Student: The target is a bacterial 4a-hydroxytetrahydrobiopterin dehydratase.

Target sequence: MTWQTTHNALEKNFTFENFAQAVAFVNHVAHIAETLNHHPDLFVHDYNHVRIRTTTHDQGGITQKDHDLADRIDRLSTDHRT

Starting nanobody, numbered sequentially along the chain: QVQLVESGGGSVQAGGSLRLSCAASGVTGPIGLMGWFRQAPGKQREFVAAIITRDGITYYADSVKGRFTITRDNAKNTMYLQMDSLKPEDTAVYYCNALVSRGEDEKSLYWGQGTQVTVSS

Backbone model:
């Protein structure tokens, strides 16, 4: 699933096998965010679901910072590359 | 069945070095990221380092930056953590993990059983 635009933010959802895996994934995303100095909302919900939402609050919407973060998170998926 | 096996833990004096290994076997999908977390007694498990397999980009916790180096041997599906200039506060059980894609939005994150690192002052 690609990033969706909702209420001036980019949003993507992920599903894991259990809560512990969802929390571990959130930790990896948090450290990617620290490296880029751009921090998303991270929401673990319904036991094994993660919602990531990113926007640039002082600009009132989506900027290149949000796209850069989304791209970096997408690099965690290798389902089309070796 | 996916297995991650850590090795290389042990005891060392402050200022010394250790090299941890994490070997992945039984993986049925692409590994997108491999990483290390650690947990000291009475503390929460914390991130240490990770490497993205597609492009080799690495991430480090501020507390280990410049002292620890994560690398990966693609041919052996094995990740290494070189730990230099070790401090007593690095004492912890170190866990490796691997993020595996099972579908477009479906992921699994596997953990090893951990290896003990003890740094004496």

Tutor: Every structure and binding effect discussed here is a computed prediction, not a measurement.

Student: The first mutant is P30R+L109Y. In the nanobody, CDR1's P30 grazes target T78 and D79, while CDR3's L109 packs against target Q21 and A24, its backbone hydrogen-bonding to Q21. What happens?

Tutor: It underperforms the starting design in silico by a wide margin. No reliable pose emerges, so I can't tell how either larger side chain fits.

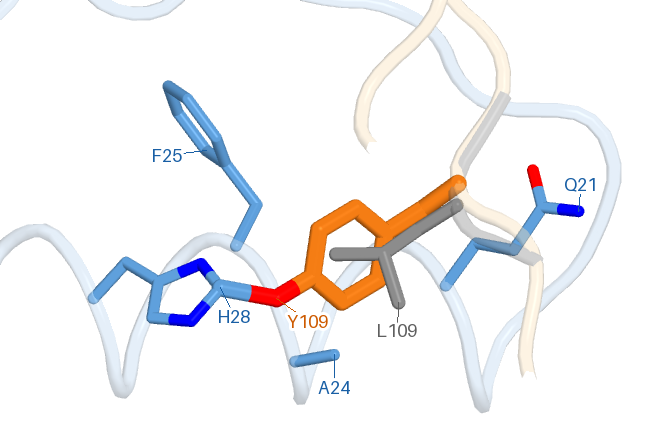
L109Y near target Q21, A24, F25 and H28, with the old side chain gray, the new one orange and the target blue. Throughout, dashed lines are the polar contacts of just the one model drawn; the text goes by what most predictions agree on, which may be fewer bonds.

Student: What about K107L+L109Y? K107, also in CDR3, lies against target F14 and F16, hydrogen-bonds to S77 and pairs backbones with T15.

Tutor: That comes out behind in the prediction, again without a dependable pose. Both mutants share L109Y, but neither isolates it.

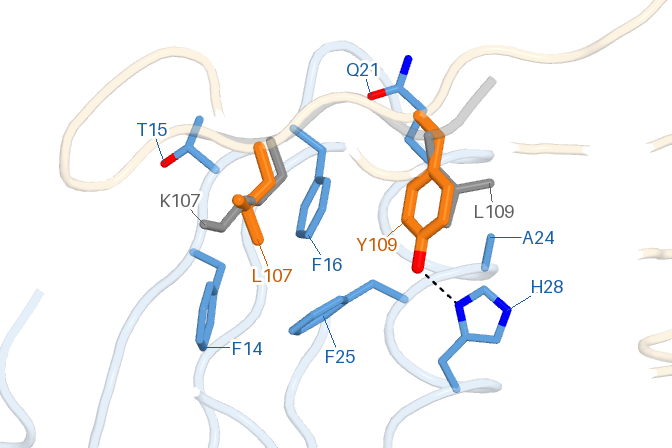
K107L+L109Y beside target F14, T15, F16, Q21, A24, F25 and H28.

Student: And Y59V+Y110R? Y59 in CDR2 covers target I32, T35 and R72 and hydrogen-bonds to R72. Y110 in CDR3 just brushes target E17.

Tutor: It comes out far behind, with its placement uncertain. Valine lacks tyrosine's reach and hydroxyl, which may matter, though Y110R could contribute too.

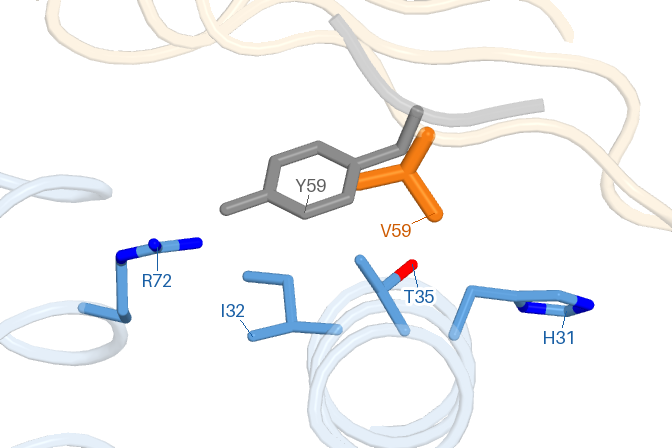
Y59V facing target H31, I32, T35 and R72.

Student: Take P30H+R102H+S108H. P30 has that light contact, while in CDR3, R102 forms a salt bridge with target E17 and S108 hydrogen-bonds to it.

Tutor: This underperforms badly in silico and yields no trustworthy pose. Histidine is mostly neutral and bulkier than serine, so the grip on E17 may suffer. The starting design stays.

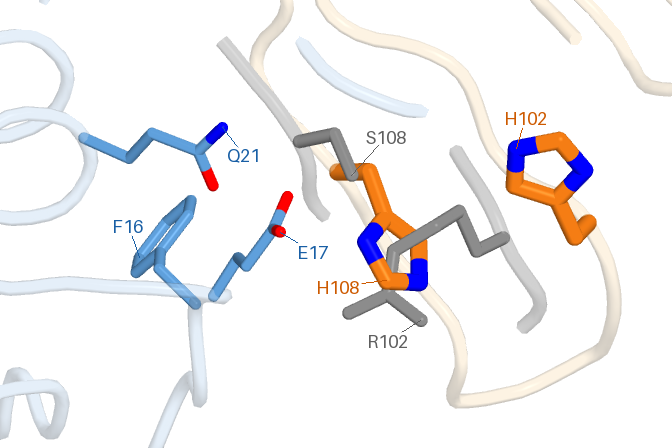
S108H+R102H around target F16, E17 and Q21.

Student: How does I57V+K107L do? I57 in CDR2 rests on target R72, and K107 on target F14 and F16.

Tutor: It outperforms the start in silico and becomes the working design. V57 hardly reaches R72. L107 gives up the hydrogen bond to S77 but keeps the backbone pairing with T15 and packs against F14, F16, F25 and S77. Those phenylalanines plausibly prefer leucine to a charged lysine, although I57V may share the credit.

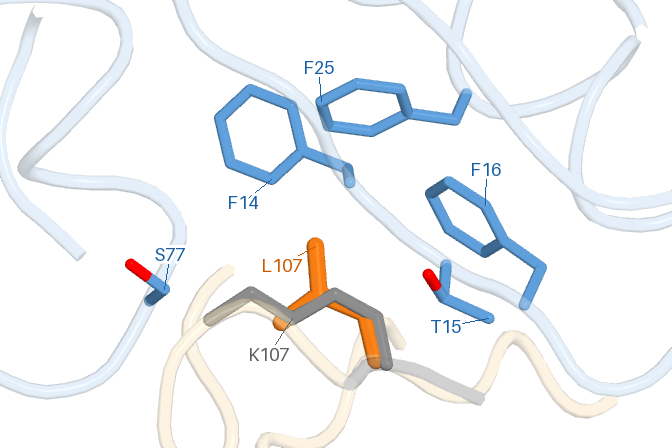
K107L among target F14, T15, F16, F25 and S77.

Student: Next is P30R+T53I. P30 now leans on target T78, and T53 in CDR2 has no lasting contact with the target.

Tutor: The prediction puts it behind the working design. R30 only skims T78 and H80, and I53 makes no lasting contact either. Losing proline's packing or rigidity might be the cost.

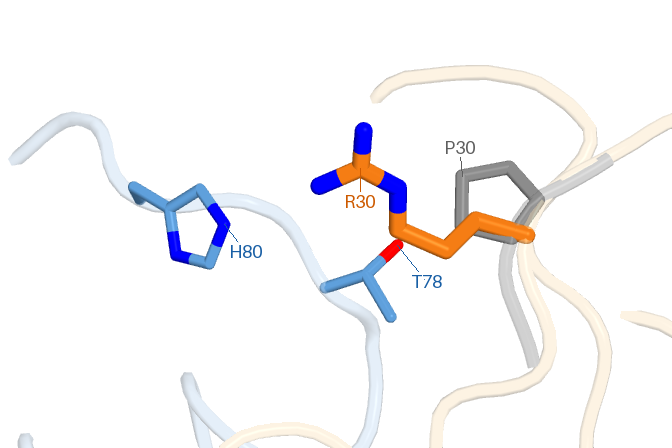
P30R near target T78 and H80.

Student: And T53I+E106R? T53 is off the interface, and E106 in CDR3 barely meets target T15.

Tutor: That comes out ahead, so both replacements join the working design. I53 stays clear of the target and R106 only brushes T15, so the contacts don't explain the gain.

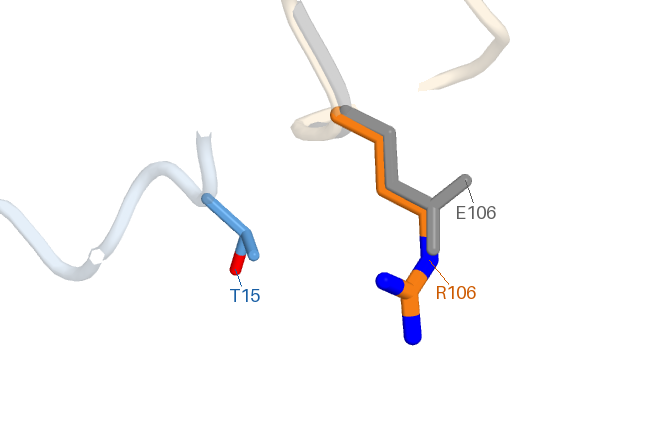
E106R beside target T15.

Student: What does P30R+L109Y do in this background? P30 has no stable contact here, and L109 still sits on target Q21 and A24.

Tutor: It underperforms heavily in silico. R30 packs on T78, and Y109 spreads over F16, Q21, A24, F25 and H28, hydrogen-bonding to H28. But nanobody N97 loses its own bond to H28, and nanobody D105 loses its packing on F14 and backbone pairing with T15. The new contacts seem to come at the expense of CDR3's seating.

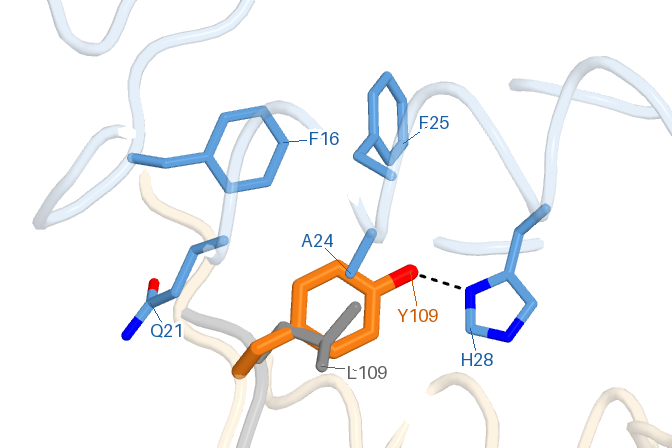
L109Y against target F16, Q21, A24, F25 and H28.

Student: Consider P30Y+I52V+Y59K. P30 is free, CDR2's I52 packs against target R72, R75 and L76, and Y59 lies on target I32 and T35 while hydrogen-bonding to R72.

Tutor: It comes out well behind in the prediction, without a convincing pose. Lysine would put a positive charge near R72 and remove a ring from the helix surface. Losing that ring could also explain the Y59V mutant, though neither replacement comes alone.

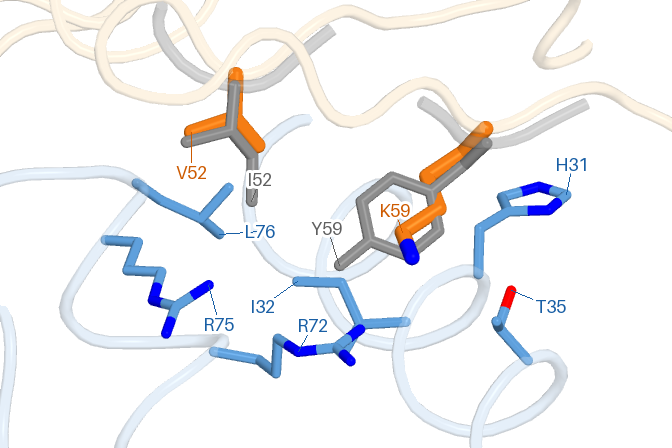
Y59K+I52V opposite target H31, I32, T35, R72, R75 and L76.

Student: What of G32V+D55L+S108P? G32 in CDR1 grazes target R75 and L76, D55 in CDR2 forms salt bridges with target R72 and R75, and S108 bonds to target E17.

Tutor: It underperforms severely, and no pose is dependable. Leucine cannot balance the arginines, proline lacks serine's hydroxyl, and valine may crowd glycine's spot. Any of these could be responsible.

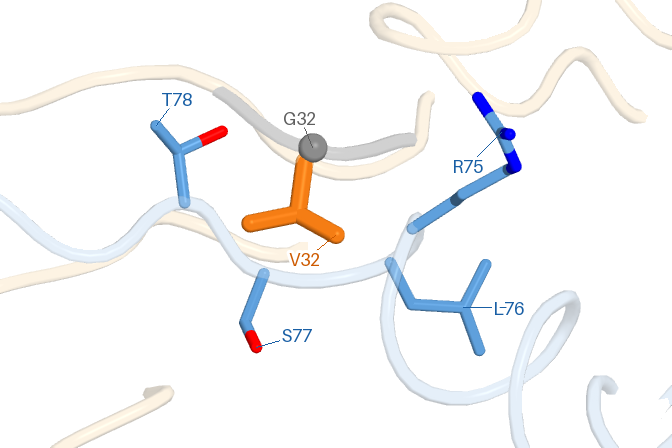
G32V near target R75, L76, S77 and T78, with the mutant laid onto the earlier design's pose.

Student: Then E104L+L107I? E104 in CDR3 scarcely touches target M1. L107 nestles among target F14, F16, F25 and S77 and pairs backbones with T15.

Tutor: The prediction has it far behind, with no secure placement. Isoleucine branches closer to the backbone than leucine and may fit this aromatic patch poorly, but that is an inference.

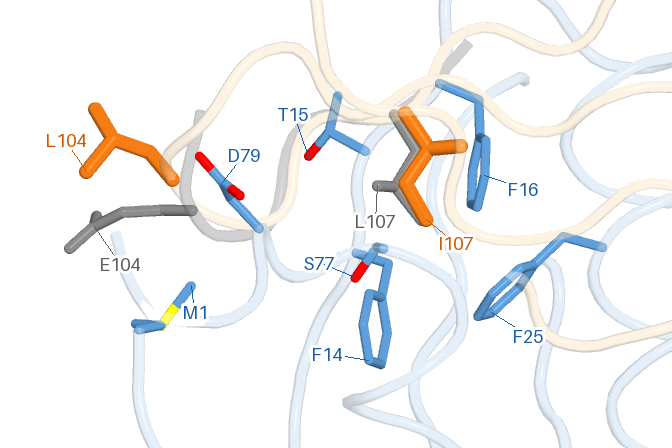
L107I+E104L with target M1, F14, T15, F16, F25, S77 and D79.

Student: How about P30R+I52V+L109Y? As before, P30 is free, I52 touches target R72, R75 and L76, and L109 touches target Q21 and A24.

Tutor: This outperforms the working design in silico and takes its place. R30 grazes T78 and D79, and V52 packs only on R75. Y109 covers F16, Q21, A24, F25 and H28, keeps the backbone bond to Q21, and hydrogen-bonds to H28 and the backbone of F25. Nanobody S101 gains a bond to target S77, and nanobody D105 one to the backbone of M1, though it also nears the like-charged D79. The nanobody's N97, L99 and W111 let go of target H28, L76 and A24, respectively.

Only I52V separates this from the P30R+L109Y mutant on the same background, so it makes the difference here. Perhaps the smaller valine lets the nanobody settle so that tyrosine fits without unseating CDR3.

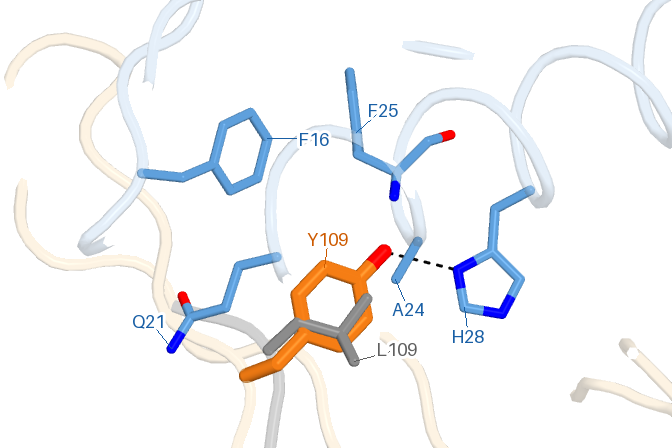
L109Y alongside target F16, Q21, A24, F25 and H28.

Student: What happens with E104M+L107I? E104 now brushes target D79, while L107 packs against target F14, F16 and F25 and pairs with T15.

Tutor: It comes out a long way behind. M104 makes no stable contact, and I107 touches F16 and S77 but loses F14, F25 and the T15 pairing. That supports a preference for leucine's shape, although both isoleucine mutants also replace E104.

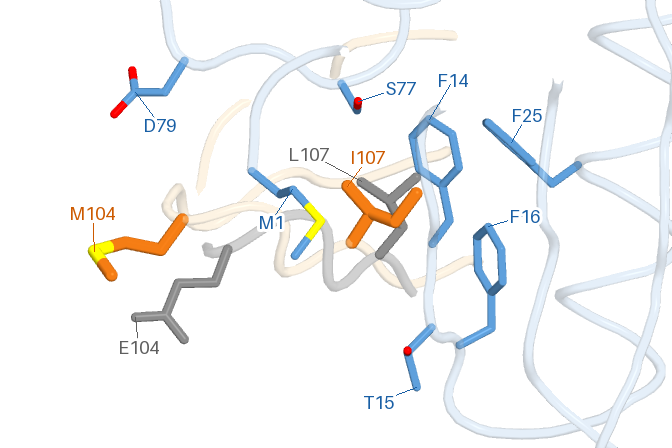
L107I+E104M near target M1, F14, T15, F16, F25, S77 and D79.

Student: And R30S+D105Y+S108E? R30 skims target T78 and D79, and S108 bonds to target E17. D105 forms a salt bridge with target K12, packs on M1 and F14, and makes backbone-mediated bonds with M1, T15 and D79.

Tutor: It underperforms sharply in silico. S30 remains peripheral, Y105 keeps only a faint touch on M1, and E108 leaves E17, merely grazing Q21. Dismantling aspartate's network and putting an acid next to E17 are both plausible causes.

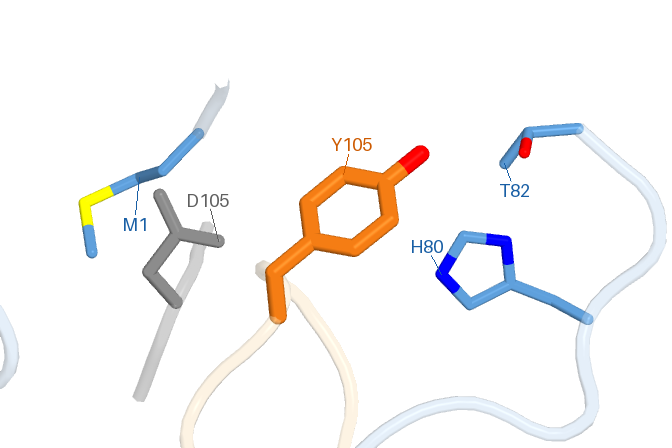
D105Y with target M1, H80 and T82, the old nanobody laid onto the new pose.

Student: Now S101N+Y109L. S101 in CDR3 hydrogen-bonds to target S77 and T78, and Y109 spans the surface from target F16 to H28.

Tutor: That comes out behind in the prediction. N101 packs on S77 and D79 without serine's bonds, and L109 reaches only Q21 and A24. The nanobody's N97, L99 and W111 regain their old contacts, apparently too little to compensate.

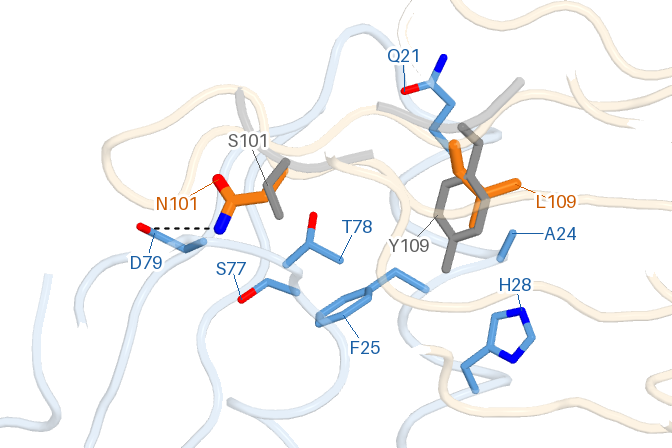
Y109L+S101N beside target Q21, A24, F25, H28, S77, T78 and D79.

Student: What about R30S+S101Y+R106Y? R30 lightly touches target T78 and D79, S101 bonds to target S77 and T78, and R106 brushes target T15.

Tutor: It underperforms the working design greatly. S30 grazes T78, Y101 packs on S77 and D79 and bonds to D79, and Y106 lies on T15 and F16. However, serine's bonds to S77 and T78 disappear, as does nanobody D105's bond to M1. As with asparagine, a larger residue at 101 may disturb a close polar fit.

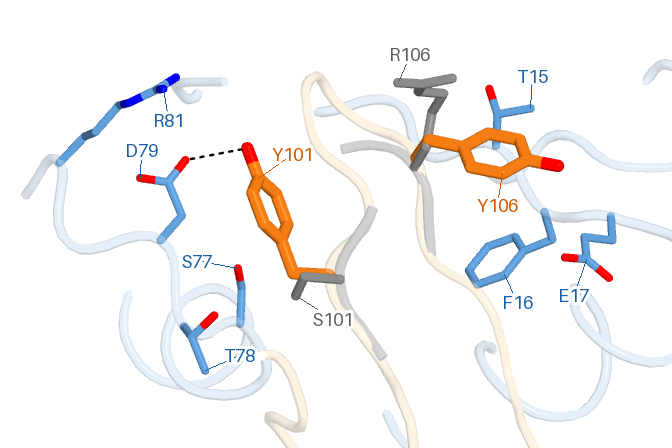
S101Y+R106Y near target T15, F16, E17, S77, T78, D79 and R81.

Student: And R30P+R106E+Y109L? R30 and R106 touch the target only lightly, while Y109 packs broadly and bonds to target H28 and the backbone of F25.

Tutor: In the prediction it comes out behind. P30 packs on T78, E106 brushes T15, and L109 retreats to Q21 and A24. Both mutants restoring this leucine underperform, which suggests tyrosine helps in this background without isolating it.

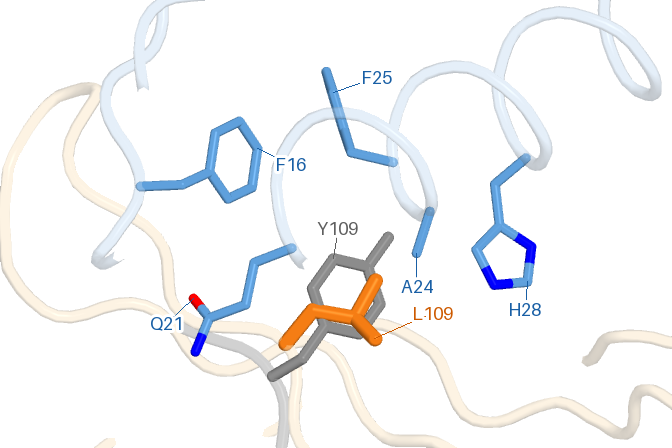
Y109L facing target F16, Q21, A24, F25 and H28.

Student: Which design is best overall?

Tutor: The one carrying P30R+I52V+T53I+I57V+E106R+K107L+L109Y. It far outperforms the start in silico, with a confidently predicted interface.

Its sequence: QVQLVESGGGSVQAGGSLRLSCAASGVTGRIGLMGWFRQAPGKQREFVAAIVIRDGVTYYADSVKGRFTITRDNAKNTMYLQMDSLKPEDTAVYYCNALVSRGEDRLSYYWGQGTQVTVSS

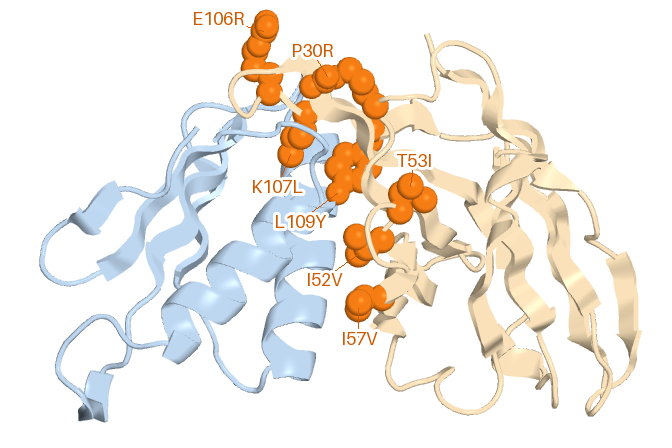
The whole final complex, with the target pale blue, the nanobody pale orange and side chains that differ from the start as orange spheres.

Student: So what does this target want from a binder?

Tutor: The predictions favor hydrophobic cover for its phenylalanines and helices. Nanobody L107 sits among target F14, F16 and F25, and Y109 bridges F16 to H28, though tyrosine comes out ahead only alongside valine at 52. The nanobody's L33, F37 and F47, never varied, surround target H28, while Y59 covers target H31, I32 and T35.

Around that core, they favor compact polar side chains: serine at 101 for target S77 and T78, serine at 108 for E17, and aspartates at 55 for R75 and at 105 for K12. The backbones of nanobody residues 105 and 107 pair with the target's strand at T15.

They disfavor mutants that put isoleucine at 107, enlarge 101 or 108, or remove the ring at 59 or either aspartate. Those replacements all come with others, so each warning is tentative, and extra contacts seem to offer little when they unseat CDR3.